Editing a nanobody against a T9SS type A sorting domain

The target is a T9SS type A sorting domain-containing protein from Flavobacteriaceae.

Target sequence: MHPNPAINFLQISGLIETQDYKIYNSLGKEVKNGSISNQEKINIQNLTKGIYFLNFANGSTFKFLKE

Starting nanobody, numbered sequentially along the chain: DVQLVESGGGLVQAGGSLRVSCAASGRTFSIQAEGWFRQAPGKEREFVAAIISGDGSTYYADSVKGRFTISRDSAKNTVYLQMNSLKPEDTAVYYCAALVVTRDPSEGRLNLTFYWGQGTQVTVSS

Backbone model:
Amino acid sequence: MHPNPAINFLQISGLIETQDYKIYNSLGKEVKNGSISNQEKINIQNLTKGIYFLNFANGSTFKFLKE
Amino acid sequence: DVQLVESGGGLVQAGGSLRVSCAASGRTFSIQAEGWFRQAPGKEREFVAAIISGDGSTYYADSVKGRFTISRDSAKNTVYLQMNSLKPEDTAVYYCAALVVTRDPSEGRLNLTFYWGQGTQVTVSS
């Protein structure tokens, strides 16, 4: 049995303008922030495994699992 | 992919109500969230409301809380925005949006893609 390949990047498409973002861990702590434009990637290579929340300045939130 | 078509826009007097609809087609099983944004002339597109596909949680901008309600009919792949107590400042083009998430394990990547409809005009006269 092989583990799934690690996910090291989030690629964001369909943005109409540059968005500020924040990433929170499962304890609610901000662990990363930045700005992202359409088709750009957020590097999450340094995040430890666990559940995270990606929040954009426009109010959108996405939960993801780092494995 | 996903196509979104809005309908239900129109002219309404202040204090009135209007419901806009967003029908999704294509690979709709991949949609993680759906929502509404709006853009008034000369302003940037702003968040209005969202509904999460998995648990049905809803979120609203402060400017519309208590007046607008987002809901989803999963059998029809349609999201509704019920807008009550409308004000002239609610005048805008309302855009439906969907967030689709796909994995590309060969690239070590999650892809988050926003899809947008072409918009429906809502005009609130004083």
């Amino acid at each position: 049995m092989h583990p799934n390949p690690a996910i090291n990047f989030l690629q964001i498409s369909g943005l109409i303008e540059t968005q500020d973002y924040k990433i929170y861990n499962s304890l609610g702590k901000e662990v990363k922030n930045g700005s992202i434009s359409n088709q750009e990637k957020i590097n999450i290579q340094n995040l430890t495994k666990g559940i995270y929340f990606l929040n954009f300045a426009n109010g959108s939130t996405f939960k993801f699992l780092k494995e | 992919d996903v196509q979104l078509v809005e309908s239900g826009g129109g002219l309404v007097q202040a204090g009135g109500s209007l419901r806009v609809s967003c029908a999704a087609s294509g690979r709709t099983f991949s949609i993680q969230a759906e929502g509404w944004f709006r853009q008034a002339p000369g302003k940037e597109r702003e968040f209005v409301a969202a509904i999460i596909s998995g648990d049905g949680s809803t979120y609203y901008a402060d400017s519309v809380k208590g007046r607008f309600t987002i809901s989803r009919d999963s059998a029809k792949n349609t999201v509704y925005l019920q807008m009550n107590s409308l004000k002239p400042e609610d005048t805008a083009v309302y855009y439906c949006a969907a967030l689709v998430v796909t994995r590309d394990p060969s690239e070590g990547r999650l892809n988050l893609t926003f899809y947008w409809g072409q918009g429906t005009q809502v005009t609130v006269s004083s």

Every structure and outcome here is a computer prediction, and none has been measured at the bench.

1. The first mutant is R103G, in the nanobody's CDR3, where Arg103 rests against the target's Ile7. It is expected to be a much weaker binder than its parent, the starting design. The model cannot place it on the target with confidence. Glycine removes the side chain and adds backbone freedom, so it may leave the loop too floppy to hold its binding shape.

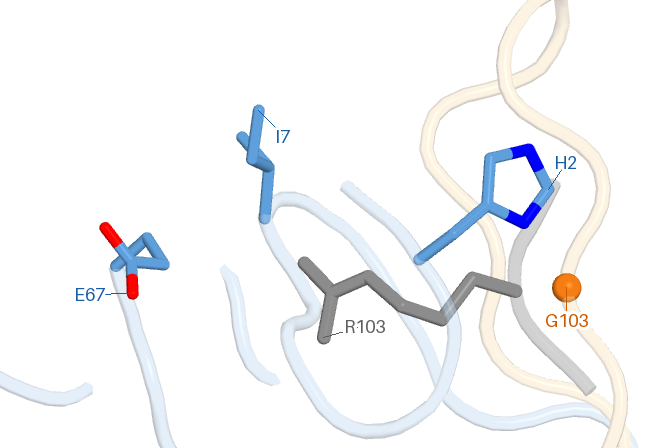
R103G beside the target's His2, Ile7 and Glu67, with the old side chain in gray, the new one in orange and target residues in blue. Here and below, any dashes link polar atoms that lie close in one sampled model; a bond that most other predictions lack is treated as absent in the text.

2. L112H changes a CDR3 leucine that packs against the target's Ile12 and Phe62 and makes backbone hydrogen bonds with its Gln11 and Ser13. By the score, this mutant is far inferior to the parent. No reliable binding mode emerges, probably because a polar ring is poorly suited to such a greasy patch.

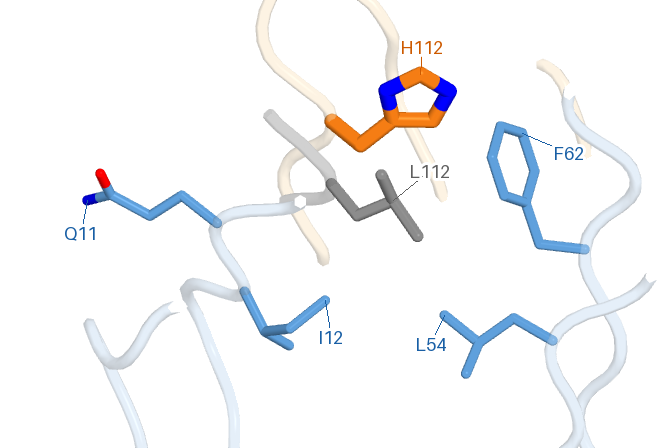
L112H laid onto the parent's pose, with the target's Gln11, Ile12, Leu54 and Phe62.

3. V101P/L110I alters two CDR3 residues. Val101 touches the target's Phe62, while Leu110 lies against target Leu10 and pairs its backbone with Phe9 and Gln11. A much weaker binder is expected, and the edits are dropped. The modelled complex is too uncertain to read. Proline restricts the backbone and isoleucine moves a branch closer to it, so either could be responsible.

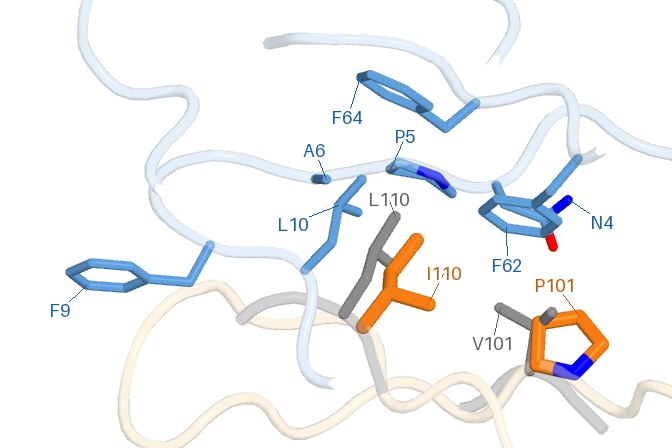
V101P/L110I near the target's Pro5, Phe9, Leu10, Phe62 and Phe64.

4. L112V shortens the leucine that sits on the target's Ile12 and Phe62. The mutant is level with the parent by the score and is not adopted. Valine keeps the same packing partners and backbone bonds, while the binder's Phe114 trades target Ile12 for Ser60. Set beside the histidine result, this suggests that staying nonpolar matters more here than exact length.

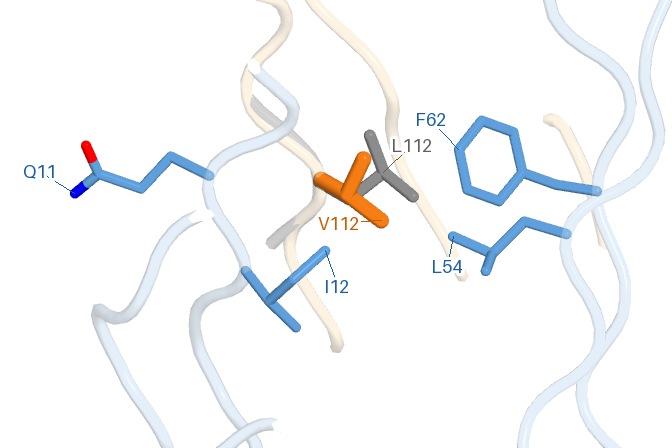
L112V with the target's Gln11, Ile12, Leu54 and Phe62.

5. L112F/T113S changes that same leucine and its neighbour Thr113, which touches the target's Ser13. This one is inferior to the parent by the score. Phe112 retains the leucine's contacts, Ser113 hydrogen bonds to Ser13, and the binder's Glu107 gains a salt bridge to target Lys41. However, the binder's Val101, Pro105 and Phe114 lose contact with target Phe62, Pro5 and Phe56, respectively. The larger ring may push the loop out of position, though the serine could also contribute.

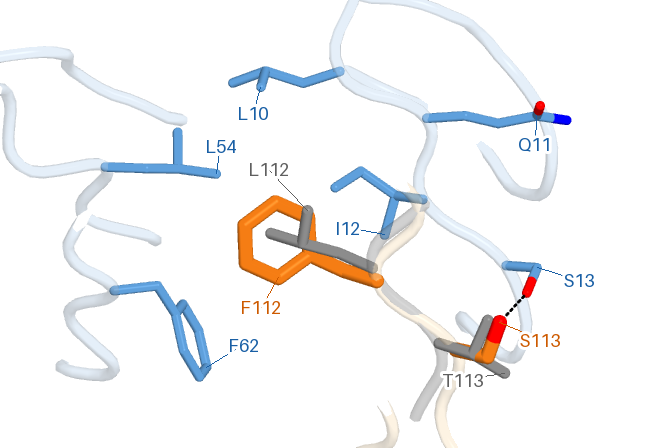
L112F/T113S among the target's Gln11, Ile12, Ser13, Leu54 and Phe62.

6. V101I/R109K/F114S spans CDR3. Val101 touches the target's Phe62, and Arg109 lies over its Phe9, Gln11 and Lys41. Phe114 covers target Ile12, Gly14, Leu15 and Phe56, with a backbone bond to Ser13. The mutant is expected to bind far more weakly than the parent. It has no dependable pose. Swapping a large hydrophobic ring for serine is a plausible cause, but the three edits cannot be separated.

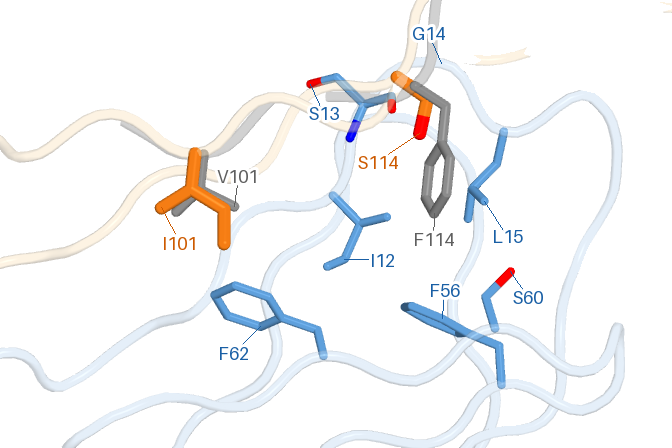
V101I and F114S laid onto the parent's pose, with the target's Ile12, Gly14, Leu15, Phe56 and Phe62.

7. In L110V/T113K, the residues replaced are the leucine on the target's Leu10 and the threonine on its Ser13. The score puts the result far below the parent. The model finds no convincing arrangement for the complex. Valine may be too short, or branched in the wrong place, to stand in for leucine, and the long, charged lysine may add trouble of its own.

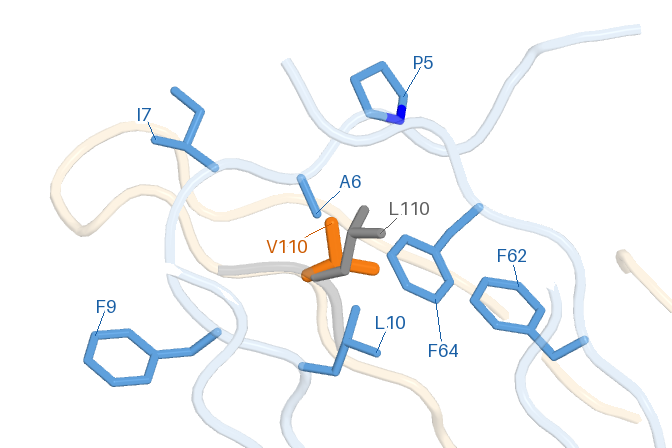
L110V near the target's Ile7, Phe9, Leu10, Phe62 and Phe64.

8. R109V replaces the CDR3 arginine that packs against the target's Phe9, Gln11 and Lys41. It hydrogen bonds to Gln11, but also holds its positive charge close to that of Lys41. The mutant is expected to be a stronger binder and becomes the parent. Valine still touches Phe9 and Gln11, without the side-chain hydrogen bond or the neighbouring like charges. Relief from repulsion probably outweighs the lost bond, and valine's liking for strand conformations may help.

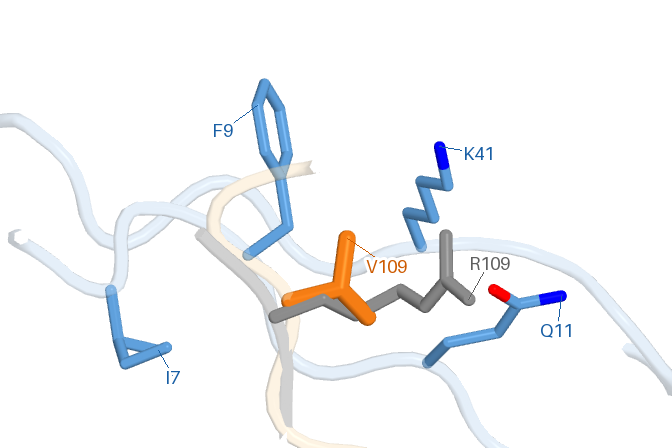
R109V with the target's Ile7, Phe9, Gln11 and Lys41.

9. L110I now comes alone. In this parent, Leu110 packs against the target's Leu10 and Phe62 and pairs its backbone with Phe9 and Gln11. The mutant is far inferior by the score. Isoleucine keeps all those contacts and adds target Ile7, but the binder's framework residue Phe47 loses a backbone hydrogen bond to target Asn58. The local contacts do not explain so large a drop. Possibly the altered branching shifts how the whole nanobody sits.

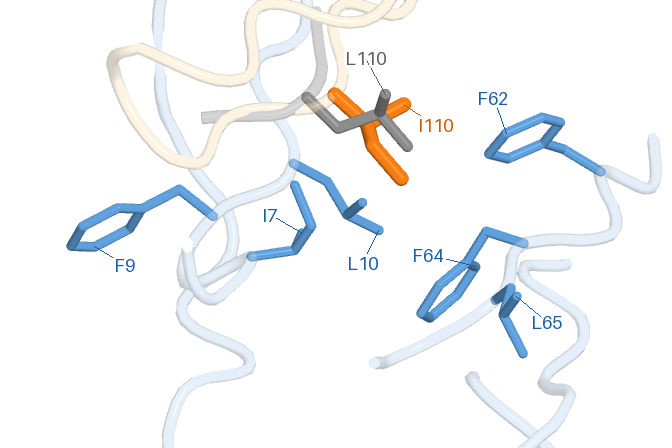
L110I among the target's Ile7, Phe9, Leu10, Phe62 and Phe64.

10. P105Y/G108S edits the middle of CDR3. Pro105 only grazes the target's Pro5, and Gly108 makes backbone hydrogen bonds with its Asn8 and Phe9. Superior by the score, this mutant takes over as the parent. Tyr105 has no lasting contact with the target, while Ser108 keeps the backbone bonds and also packs against Asn8. Serine may steady the start of the paired strand, although removing the proline could help the loop too.

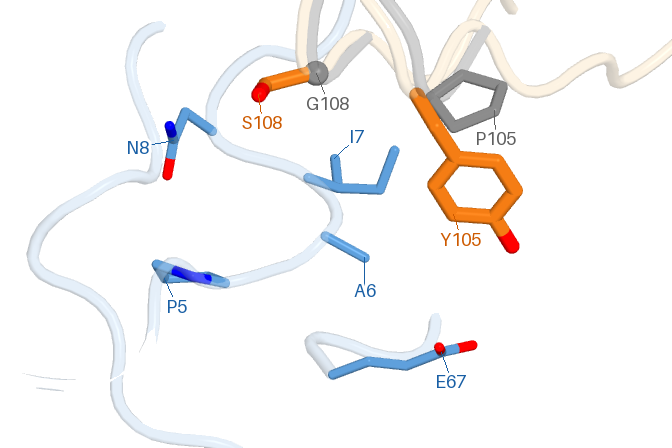
P105Y/G108S near the target's Pro5, Ile7, Asn8 and Glu67.

11. Q32Y/V101A combines a CDR1 edit with one in CDR3, and neither old residue touches the target consistently in this parent. A weaker binder is expected, so the parent stays. Tyr32 and Ala101 both meet the target's Phe62, and the tyrosine hydrogen bonds to the backbone of target Lys63. Meanwhile, the binder's Phe37 and Phe47 leave target Ser60, and its Phe114 moves from target Ile12 to Leu15 and Phe56. The new contacts seem to come at the price of a less favorable seating.

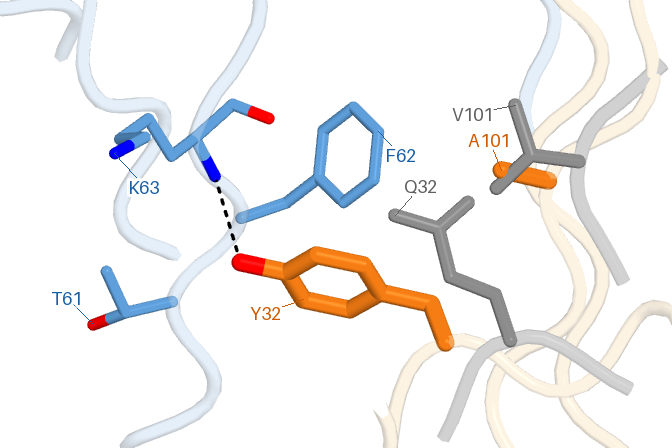
Q32Y/V101A beside the target's Thr61, Phe62 and Lys63.

12. L112M puts a longer, unbranched side chain in place of the leucine on the target's Ile12 and Phe62. It is expected to bind about as well as the parent and is not carried forward. Methionine keeps the existing contacts and reaches target Leu54. The binder's Tyr105, Leu110 and Phe114 also pick up target Glu67, Phe64 and Leu15, respectively. These additions bring no clear benefit, which fits a site already satisfied by a moderate, nonaromatic hydrophobic residue.

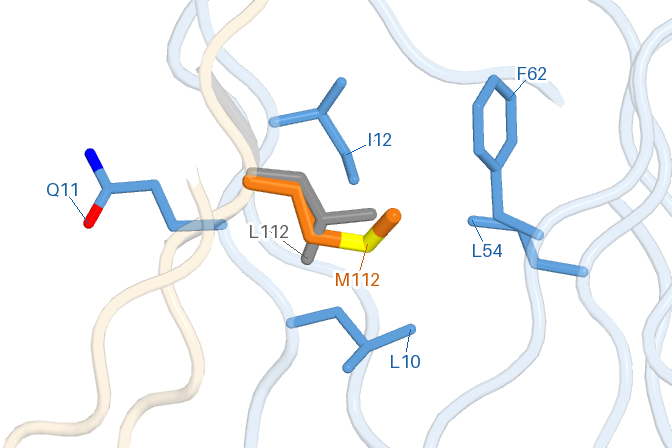
L112M with the target's Leu10, Ile12, Leu54 and Phe62.

13. Y105D/F114L changes a tyrosine with no persistent target contact and a phenylalanine that packs against the target's Ile12 and Gly14, its backbone bonded to Ser13. The score barely separates the mutant from the parent, which remains in place. Leu114 keeps Gly14 and the backbone bond but lets go of Ile12. The binder's Asp105 touches target Pro5, its Arg103 engages Pro5 and Ile7, and its Val109 leaves target Gln11. An aromatic ring appears dispensable at both edited positions, though a gain could be masking a loss.

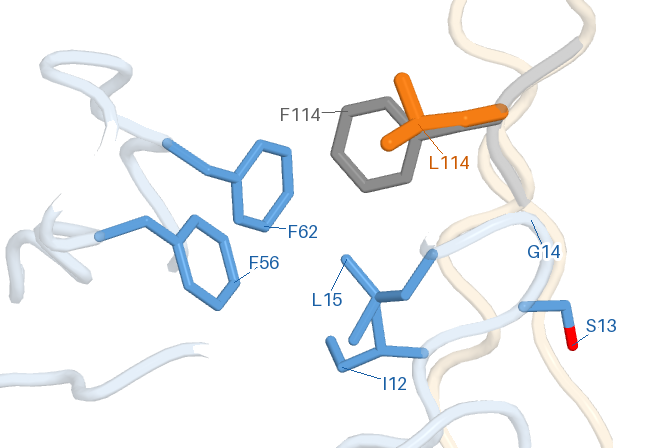
F114L with the target's Ile12, Ser13, Gly14, Leu15 and Phe56.

14. L110K/F114H replaces the leucine against the target's Leu10 and the phenylalanine against its Ile12 and Gly14. The expectation is a far weaker binder than the parent. The mutant cannot be positioned with any confidence. Both edits bring polar groups to largely nonpolar surface, and burying the lysine's charge looks especially costly, although neither edit is tested alone.

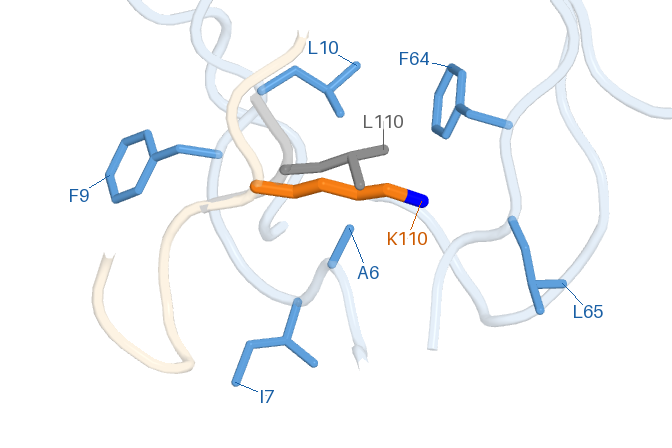
L110K near the target's Ile7, Phe9, Leu10, Phe64 and Leu65.

15. S53L/L110I pairs an edit in CDR2, where Ser53 makes no regular target contact, with another change to the leucine on the target's Leu10. The mutant comes out inferior to the parent by the score. Leu53 stays off the target, and Ile110 preserves the backbone pairing and Leu10 contact while adding target Ile7. The contacts again show no obvious defect, but the earlier drop with L110I alone makes isoleucine the likelier cause.

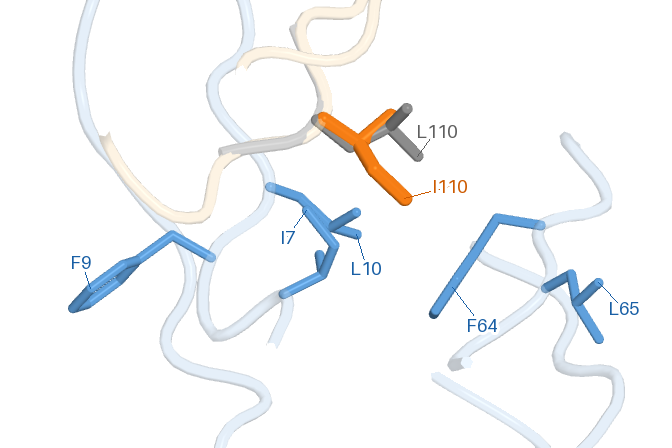
L110I beside the target's Ile7, Phe9, Leu10, Phe64 and Leu65.

16. Q32Y/I52V/F114L makes an edit in each CDR. Gln32 and Ile52 have no stable contact with the target, and Phe114 sits on its Ile12 and Gly14. This mutant is expected to be a stronger binder than the parent, and all three edits are kept. Tyr32 packs against target Phe62, Val52 remains off the interface, and Leu114 holds target Gly14 and the backbone bond to Ser13. The binder's Val109 loses target Gln11. The tyrosine's contact is a plausible source of the gain, but Q32Y also appeared in an inferior mutant, so the benefit may depend on keeping Val101 or on the accompanying edits.

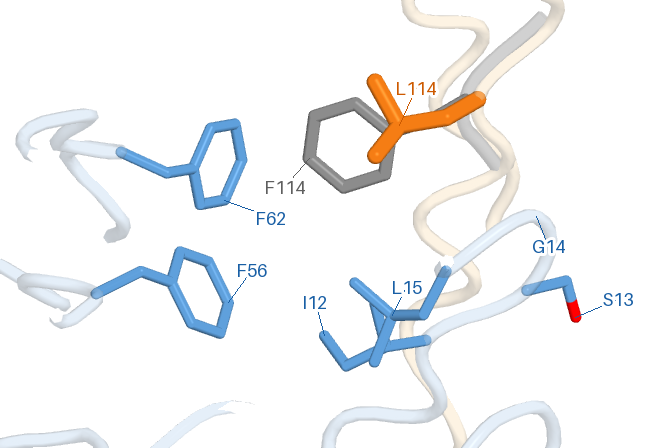
F114L against the target's Ile12, Ser13, Gly14, Leu15 and Phe56.

That last mutant is the best design overall. It carries Q32Y/I52V/P105Y/G108S/R109V/F114L, has a confidently modelled interface, and is expected to be a much stronger binder than the starting nanobody.

Final sequence: DVQLVESGGGLVQAGGSLRVSCAASGRTFSIYAEGWFRQAPGKEREFVAAIVSGDGSTYYADSVKGRFTISRDSAKNTVYLQMNSLKPEDTAVYYCAALVVTRDYSESVLNLTLYWGQGTQVTVSS

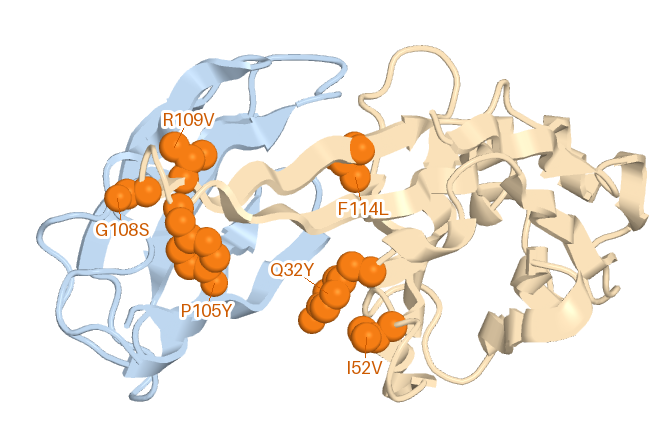
The whole final complex, with the target in pale blue, the binder in pale orange and side chains that differ from the start as orange spheres.

For this target, the predictions favor a CDR3 that lies alongside it as an extra strand, with binder positions 108, 110, 112 and 114 making backbone hydrogen bonds to the target stretch from Asn8 to Ser13. The target's Phe62 is a hydrophobic hub, met by the binder's Tyr32, Leu99, Val101, Leu110 and Leu112. The framework adds support, with Phe37 and Phe47 around target Asn58 to Ser60, and Trp116 at target Gly14 and Ile16.

In the binder, the predictions favor leucine at 110, where even isoleucine is costly and every mutant with a replacement does worse. Position 112 accepts leucine, valine or methionine, but histidine should be avoided and phenylalanine is doubtful. Position 114 takes phenylalanine or leucine, while polar residues there appear only in much inferior combinations. At 109, neutral valine is preferred to an arginine beside the target's Lys41, and at 103 arginine should not give way to glycine. Ser108 and Tyr32 are worth keeping, with the caveat that each helps only as part of a combination.